# Nanobody replacements at the surface of a Sphingomonadales PH domain

The binder covered a surface where a helix lies next to a β-strand in a PH domain-containing protein from Sphingomonadales. The site combined hydrophobic side chains, charged residues and backbone groups available for hydrogen bonding. No experiments informed this work; all structures and binding effects were computational predictions.

Target sequence: MSAREVLFVGDEKAGKEIADFVSTLLLEGEQVVIATKGIRDGCAFTNRRILIVNKQGLTGKKVEVLSIALRSITAFSVENSGTFDLDAELKVYGSGFNLVEMKFTKGYKLKPVADLLAQAIL

Starting nanobody (VHH): QVQLVESGGGLVQAGGSLRLSCAASGFTDIILQMAWYRQAPGKEREWVAAISLVDGSTRYADSVKGRFTISRDNAKNTVYLQMNSLKPEDTAVYYCNVQTRKSPNLYEFYWGQGTQVTVSA

Here is the predicted structure of the unmutated complex.
């Protein structure tokens, strides 16, 4: 499976919309820990999975949500981006997929995300 | 292709009632949930109510509990929102939403065009 790329441009405050949207998908005992929003994309990290939200098509009448279980993640990396106005990349590797690549705009604090992932896979 | 058709919106005085309906057609994937959202001018779209097509359970936003009731037609993919004791703050465009499961790890959400509800003082 080829790499999947997702672009986020928001901050933690913009993530409330994403957290509210995915709340209907949460299981018993599941809580959103970190949420962030881009222009067409969003992401919520819960205590159990990563939910990647993508608006589809020109009309925006369809929204896709990809669910990635934390227990399926085997590795992740954080690196600075050298492209345009992006500061950092987060790559997530795991069973059942090859790579999910998440790019964040300048100033986004990735340490809380990295800590969440480290705690989930250790 | 897929279609979501909302109807039943209109102008009503505070304290009045309206019944919205949403007919879903053209879906090839299993529909897991149908829901209503609303968006008032200058505000973000907010969830109002949902009904599971798997087990029939219902959920409501706190702002509408006891006033709104979501229900479904068991014979088809149609849901209703009975809105009683309407208040001016219920004024919004009401959107039907359908959640499907395309594959084990992939959900899709579809939105209708919306129907206007206006509640006058």
């Amino acid at each position: 499976m080829s790499a999947r790329e997702v672009l986020f441009v928001g901050d933690e405050k913009a993530g409330k919309e994403i957290a509210d949207f995915v709340s209907t998908l949460l299981l018993e005992g599941e809580q959103v820990v970190i949420a962030t929003k881009g222009i067409r994309d969003g992401c919520a990290f819960t205590n159990r999975r990563i939910l990647i939200v993508n608006k589809q098509g020109l009309t925006g009448k369809k929204v896709e949500v990809l669910s990635i279980a934390l227990r399926s993640i085997t590795a992740f990396s954080v690196e600075n981006s050298g492209t345009f106005d992006l500061d950092a990349e987060l790559k997530v590797y795991g069973s059942g997929f090859n790579l999910v690549e998440m790019k964040f705009t300048k100033g986004y604090k990735l340490k809380p995300v990295a800590d969440l992932l480290a705690q989930a896979i250790l | 292709q897929v279609q979501l058709v909302e109807s039943g919106g209109g102008l009503v005085q505070a304290g009045g009632s309206l019944r919205l309906s949403c007919a879903a057609s053209g879906f090839t994937d299993i529909i897991l949930q149908m829901a209503w959202y609303r968006q008032a001018p200058g505000k973000e779209r907010e969830w109002v109510a949902a009904i599971s097509l798997v087990d029939g359970s219902t959920r409501y936003a706190d702002s509408v509990k006891g006033r709104f009731t979501i229900s479904r037609d068991n014979a088809k993919n149609t849901v209703y929102l009975q809105m009683n004791s309407l208040k001016p703050e219920d004024t919004a465009v009401y959107y039907c939403n359908v959640q499907t499961r395309k594959s084990p790890n992939l959900y899709e959400f579809y939105w209708g065009q919306g129907t206007q509800v206006t509640v006058s003082a």

Residues were numbered sequentially along each chain, without an antibody numbering scheme. All replacements were in the binder, and each design was compared with the baseline, the best design up to that point.

## The CDR3 backbone and the target strand

At the start, binder N105, Y107 and F109 in CDR3, with framework W111, formed backbone hydrogen bonds to target S67, V65, V63 and K61, respectively, as in a β-sheet.

Y107V was predicted to impair binding. The tyrosine had rested against target L25 and V65, whereas the valine design could not be placed reliably on the target. Valine suits a β-strand, but it may have been too short to cover this hydrophobic surface.

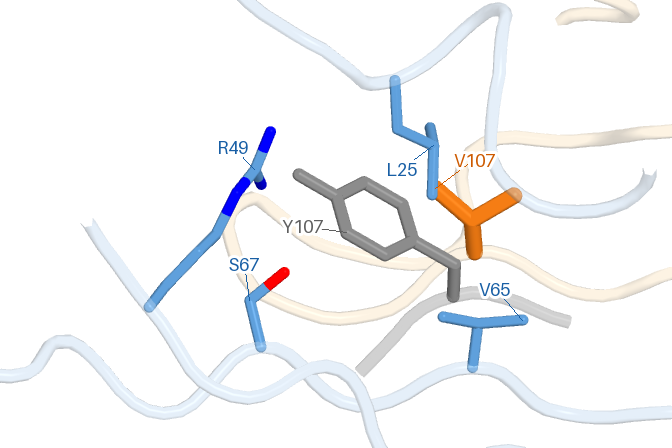
Y107V near target L25, R49, V65 and S67, with the old side chain in gray, the new one in orange and target residues in blue. These views use one predicted model apiece and draw its polar contacts as dashes; the text follows the consensus of the predictions, so the two can differ.

With Y107I, computed binding also went down. Isoleucine offered more hydrophobic bulk than valine for target L25 and V65, yet its binding mode was equally unresolved. This suggested a need for tyrosine's reach, flat ring or hydroxyl.

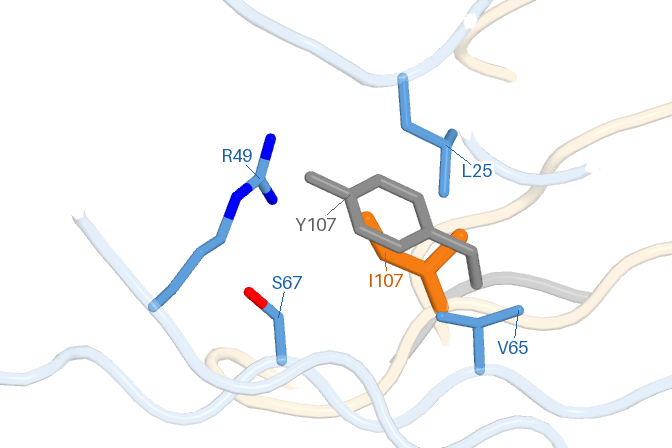
Y107I with target L25, R49, V65 and S67.

The CDR3 pair N105K and L106I was disfavored by the calculation. Binder N105 had hydrogen-bonded to the backbone of target S67, and L106 had lain against target E64 and L66. No dependable arrangement emerged, so the long, charged lysine and the β-branched isoleucine remained equally possible causes.

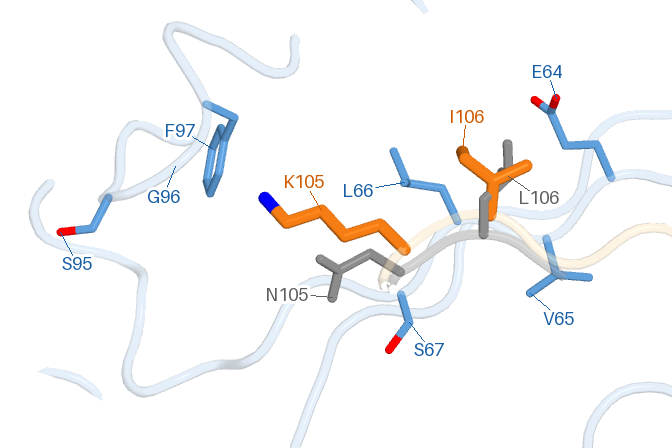
N105K and L106I, overlaid on the earlier design's pose, near target E64, V65, L66 and S67.

## The hydrophobic patch between helix and strand

L106T together with F109L was expected to hurt binding. Binder F109 had bridged target F21 and L25 in the helix and V65 in the strand. Leucine removed its ring, while threonine shortened the side chain facing target L66 and made it more polar. Either could have loosened the fit, but the modelled complex was too uncertain to tell.

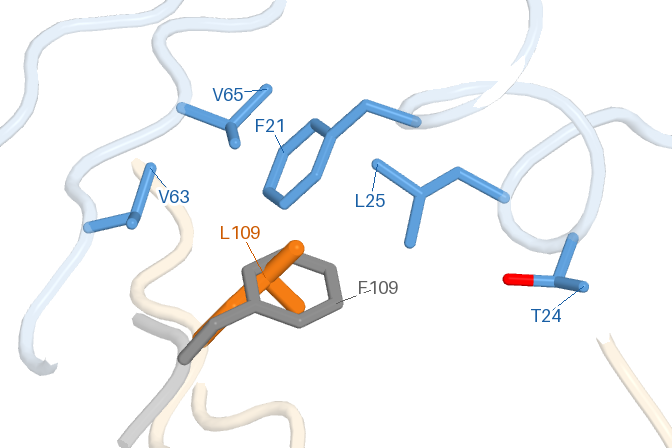
F109L with target F21, T24, L25, V63 and V65.

Combining R59T in CDR2 with F109W was computed to be unfavorable. Binder R59 had only grazed target T24, whereas F109 had been central to the hydrophobic patch. Tryptophan may have been too large there, although the accompanying replacement and the lack of a reliable structure left this open.

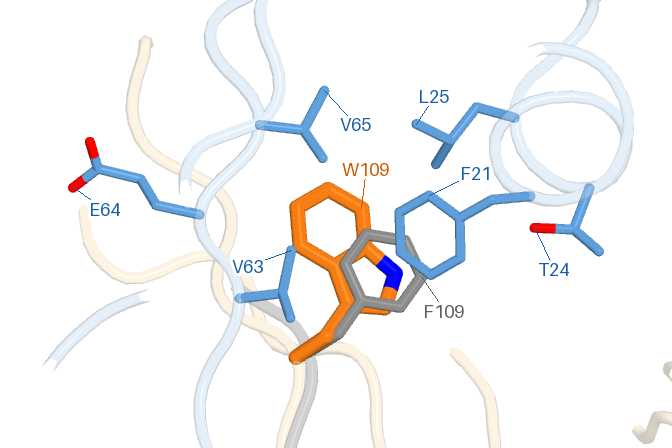
F109W, superimposed on the earlier design's pose, near target F21, T24, L25 and V65.

For N105Y with F109L, computed binding fell. This design put a bulky ring where asparagine had met target S67 and again withdrew the ring from target F21, L25 and V65. Its placement was uncertain, and because F109L was never tested alone, the effects could not be separated.

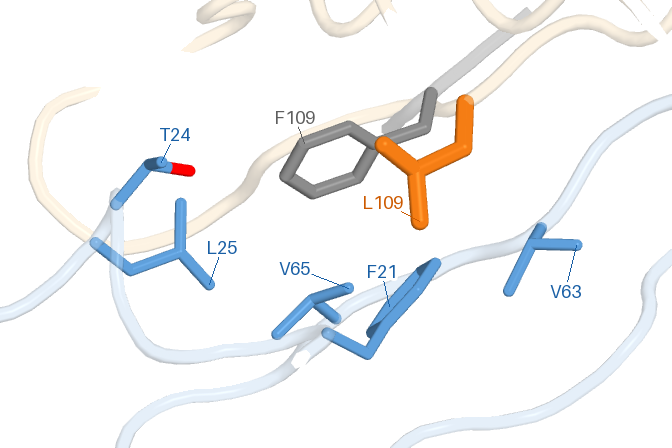
F109L beside target F21, T24, L25, V63 and V65.

Y107A and Y110H, both in CDR3, were jointly predicted to impair binding. Alanine left little side chain to meet target L25 and V65, and histidine offered a smaller ring where Y110 had leaned on target K62. No trustworthy complex resulted. The earlier single replacements at binder position 107 suggested that losing that tyrosine could have been enough.

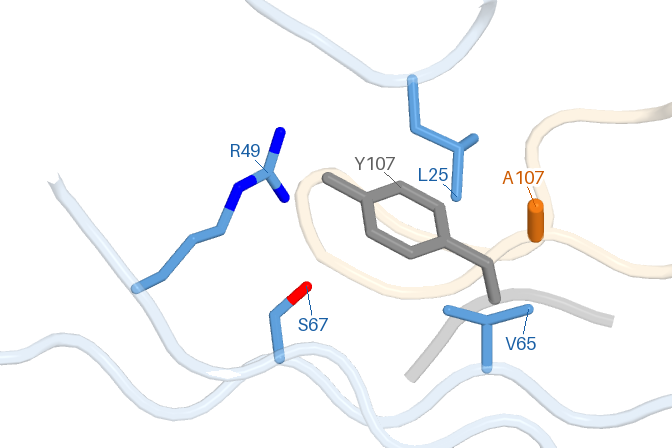
Y107A with target L25, R49, V65 and S67.

F109Y alone was disfavored by the calculation. Adding just a hydroxyl to the ring that had contacted target F21, L25 and V65 left the binder without a well-defined position. A plausible inference was that the patch had little spare room, or no partner for a buried polar group.

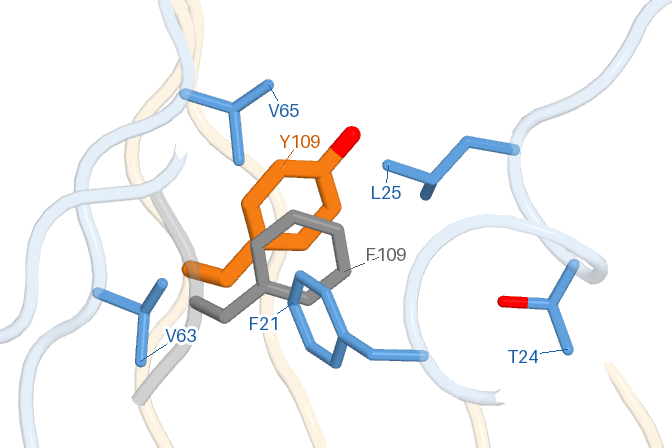
F109Y with target F21, T24, L25, V63 and V65.

Y107L with F109P was expected to hurt binding. Both rings that had met target L25 and V65 were removed. Proline also lacks the amide hydrogen used in strand pairing, so it may have disrupted the backbone bond to target V63, though no reliable geometry was available to confirm this.

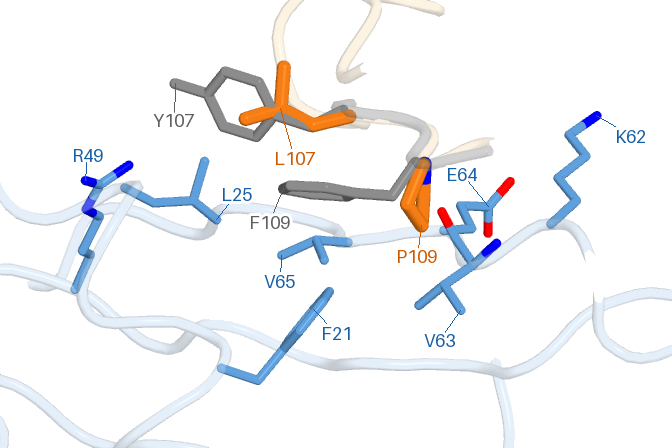
Y107L and F109P, overlaid on the earlier design's pose, near target F21, L25, V63 and V65.

The calculation disfavored F109V with Y110L. Smaller aliphatic groups replaced the rings that had faced the target's hydrophobic patch and its K62. Reduced surface coverage was a possible explanation, but the new contacts could not be established.

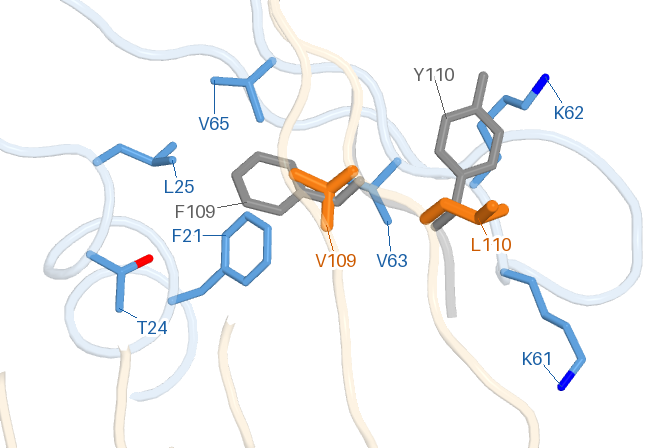
F109V and Y110L near target F21, L25, K61, K62, V63 and V65.

When N105W was paired with F109Y, computed binding went down, again without a settled binding mode. Tryptophan added bulk near target S67, and tyrosine brought a hydroxyl to the hydrophobic patch. Since F109Y had been unfavorable alone, the result said little about the tryptophan.

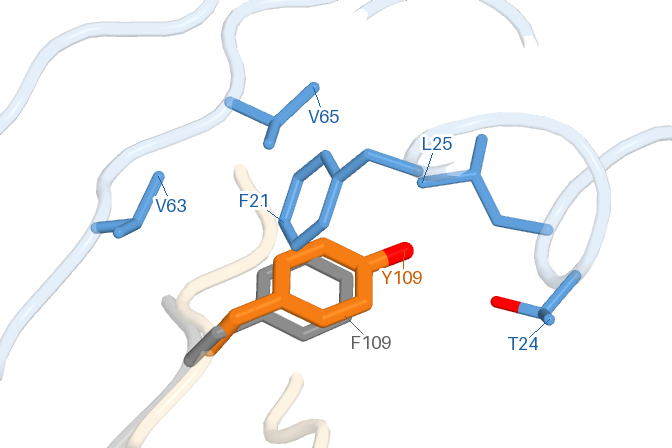
F109Y beside target F21, T24, L25, V63 and V65.

## The charged face of the target strand

E108Y in CDR3 was predicted to improve binding by a large margin. The glutamate had formed a salt bridge with target K62 but had also sat close to the like charge of target E64. Tyrosine lay against both residues and hydrogen-bonded to E64. Exchanging repulsion for a hydrogen bond and a broader contact probably outweighed the lost salt bridge.

Elsewhere, binder Q33 gained a contact with target T24, and binder Q99 formed a hydrogen bond to it. This design became the baseline.

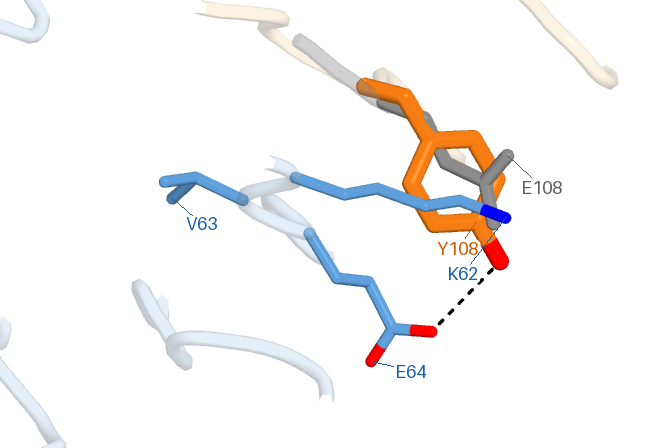
E108Y with target K62, V63 and E64.

## The helix surface around target T24

Q33V in CDR1 with V54G in CDR2 was computed to be favorable. Valine kept the contact that glutamine had made with target T24, and its small nonpolar side chain may have suited the threonine methyl group. Binder position 54 had no stable target contact before or after, and binder Q99 lost its contact with target L25. The gain could not be assigned to either replacement, and both were carried into the baseline.

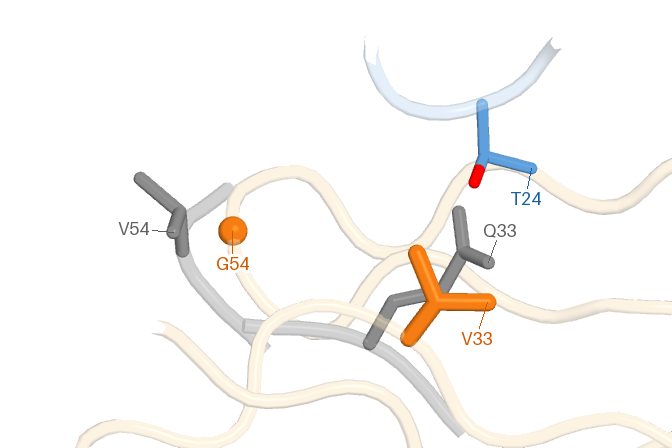
Q33V and V54G with target T24.

With I31V in CDR1 and Q99G in CDR3, computed binding went up. Binder position 31 made no lasting target contact with either side chain, and glycine gave up the hydrogen bond from Q99 to target T24. The contacts therefore did not explain the gain, although smaller side chains might have let the loops settle more easily. Both replacements joined the baseline.

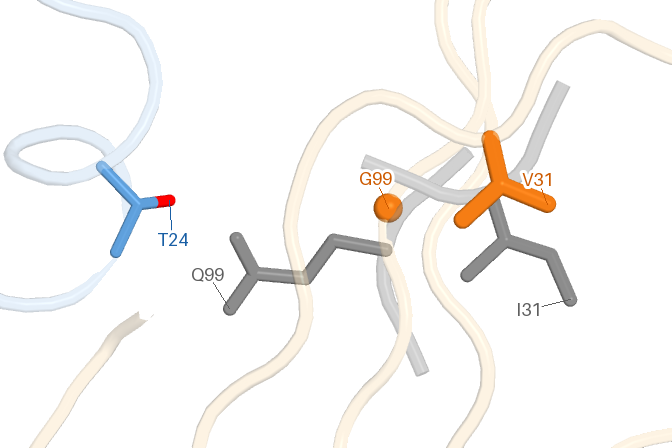
Q99G and I31V with target T24.

## CDR2 and the strand-facing side chains

R59Q with N105S left computed binding essentially unchanged. Glutamine lost the arginine's marginal contacts with target S23 and T24. Serine preserved the backbone hydrogen bond to target S67 but not the asparagine's packing against it. The side-chain contacts thus appeared dispensable in this combination, and the baseline was kept.

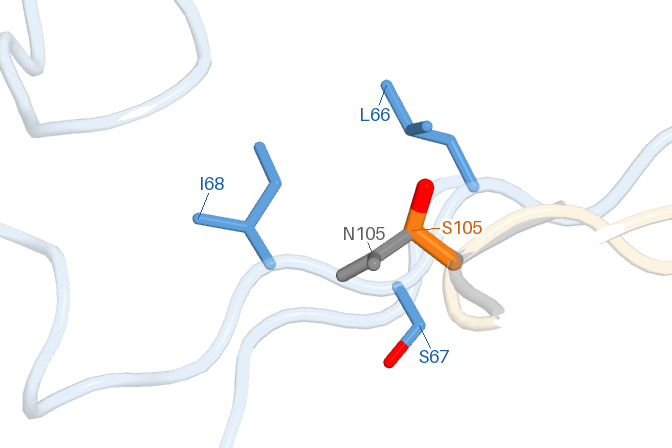
N105S with target L66, S67 and I68.

L53V in CDR2 together with Y108T was predicted to impair binding. Binder position 53 had no persistent target contact in either design. Threonine still touched target K62 but lost both the packing and the hydrogen bond with target E64. This suggested that a neutral residue also needed sufficient reach, although a contribution from L53V could not be excluded. Neither replacement was retained.

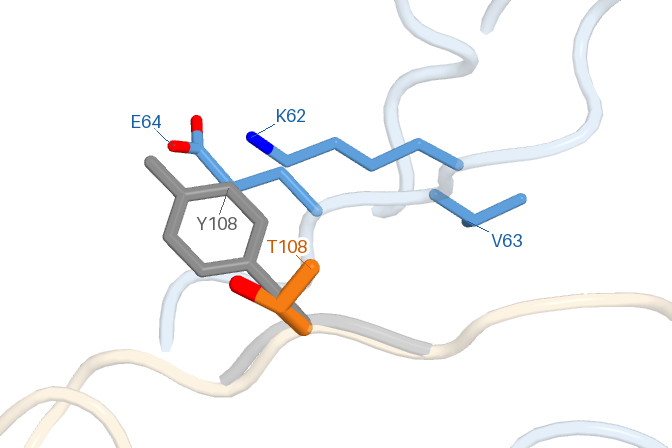
Y108T with target K62, V63 and E64.

## The complete interface

The best design carried I31V, Q33V, V54G, Q99G and E108Y, and its computed binding was far stronger than that of the starting nanobody.

Final nanobody: QVQLVESGGGLVQAGGSLRLSCAASGFTDIVLVMAWYRQAPGKEREWVAAISLGDGSTRYADSVKGRFTISRDNAKNTVYLQMNSLKPEDTAVYYCNVGTRKSPNLYYFYWGQGTQVTVSA

Its interface was predicted with confidence and preserved the backbone pairing along the target strand. Binder Y107 also hydrogen-bonded to target R49, and binder W111 lay against target F21 as well as K61. Framework E44 remained near the like charge of target E17, an arrangement that no design tested.

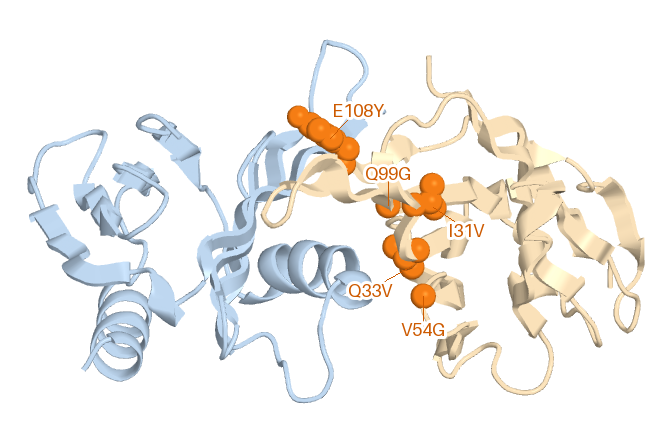
The final complex, with the target in pale blue, the binder in pale orange and side chains differing from the start as orange spheres.

## What the predictions favored on this target

The predictions favored a binder strand running from position 105 to 111, paired with the target backbone between K61 and S67. Binder Y107 and F109 covered the hydrophobic patch formed by target F21, L25 and V65. Aliphatic replacements at 107 and an added hydroxyl at 109 were disfavored even alone, and every other design altering either ring, including the one with proline, was also computed to be unfavorable.

At binder position 108, the calculation favored a long, neutral side chain able to span target K62 and E64 and hydrogen-bond to the latter. Tyrosine met this description, whereas glutamate brought a like charge and threonine appeared too short.

Evidence elsewhere came from paired replacements. It supported keeping binder L106 against target E64 and L66, keeping Y110 against target K62, and using a small polar residue at 105. Valine at binder position 33, facing target T24, and smaller residues at 31, 54 and 99 were favored in combination. Overall, the predictions favored preserving the paired strand and its aromatic side chains while avoiding a negative charge beside target E64.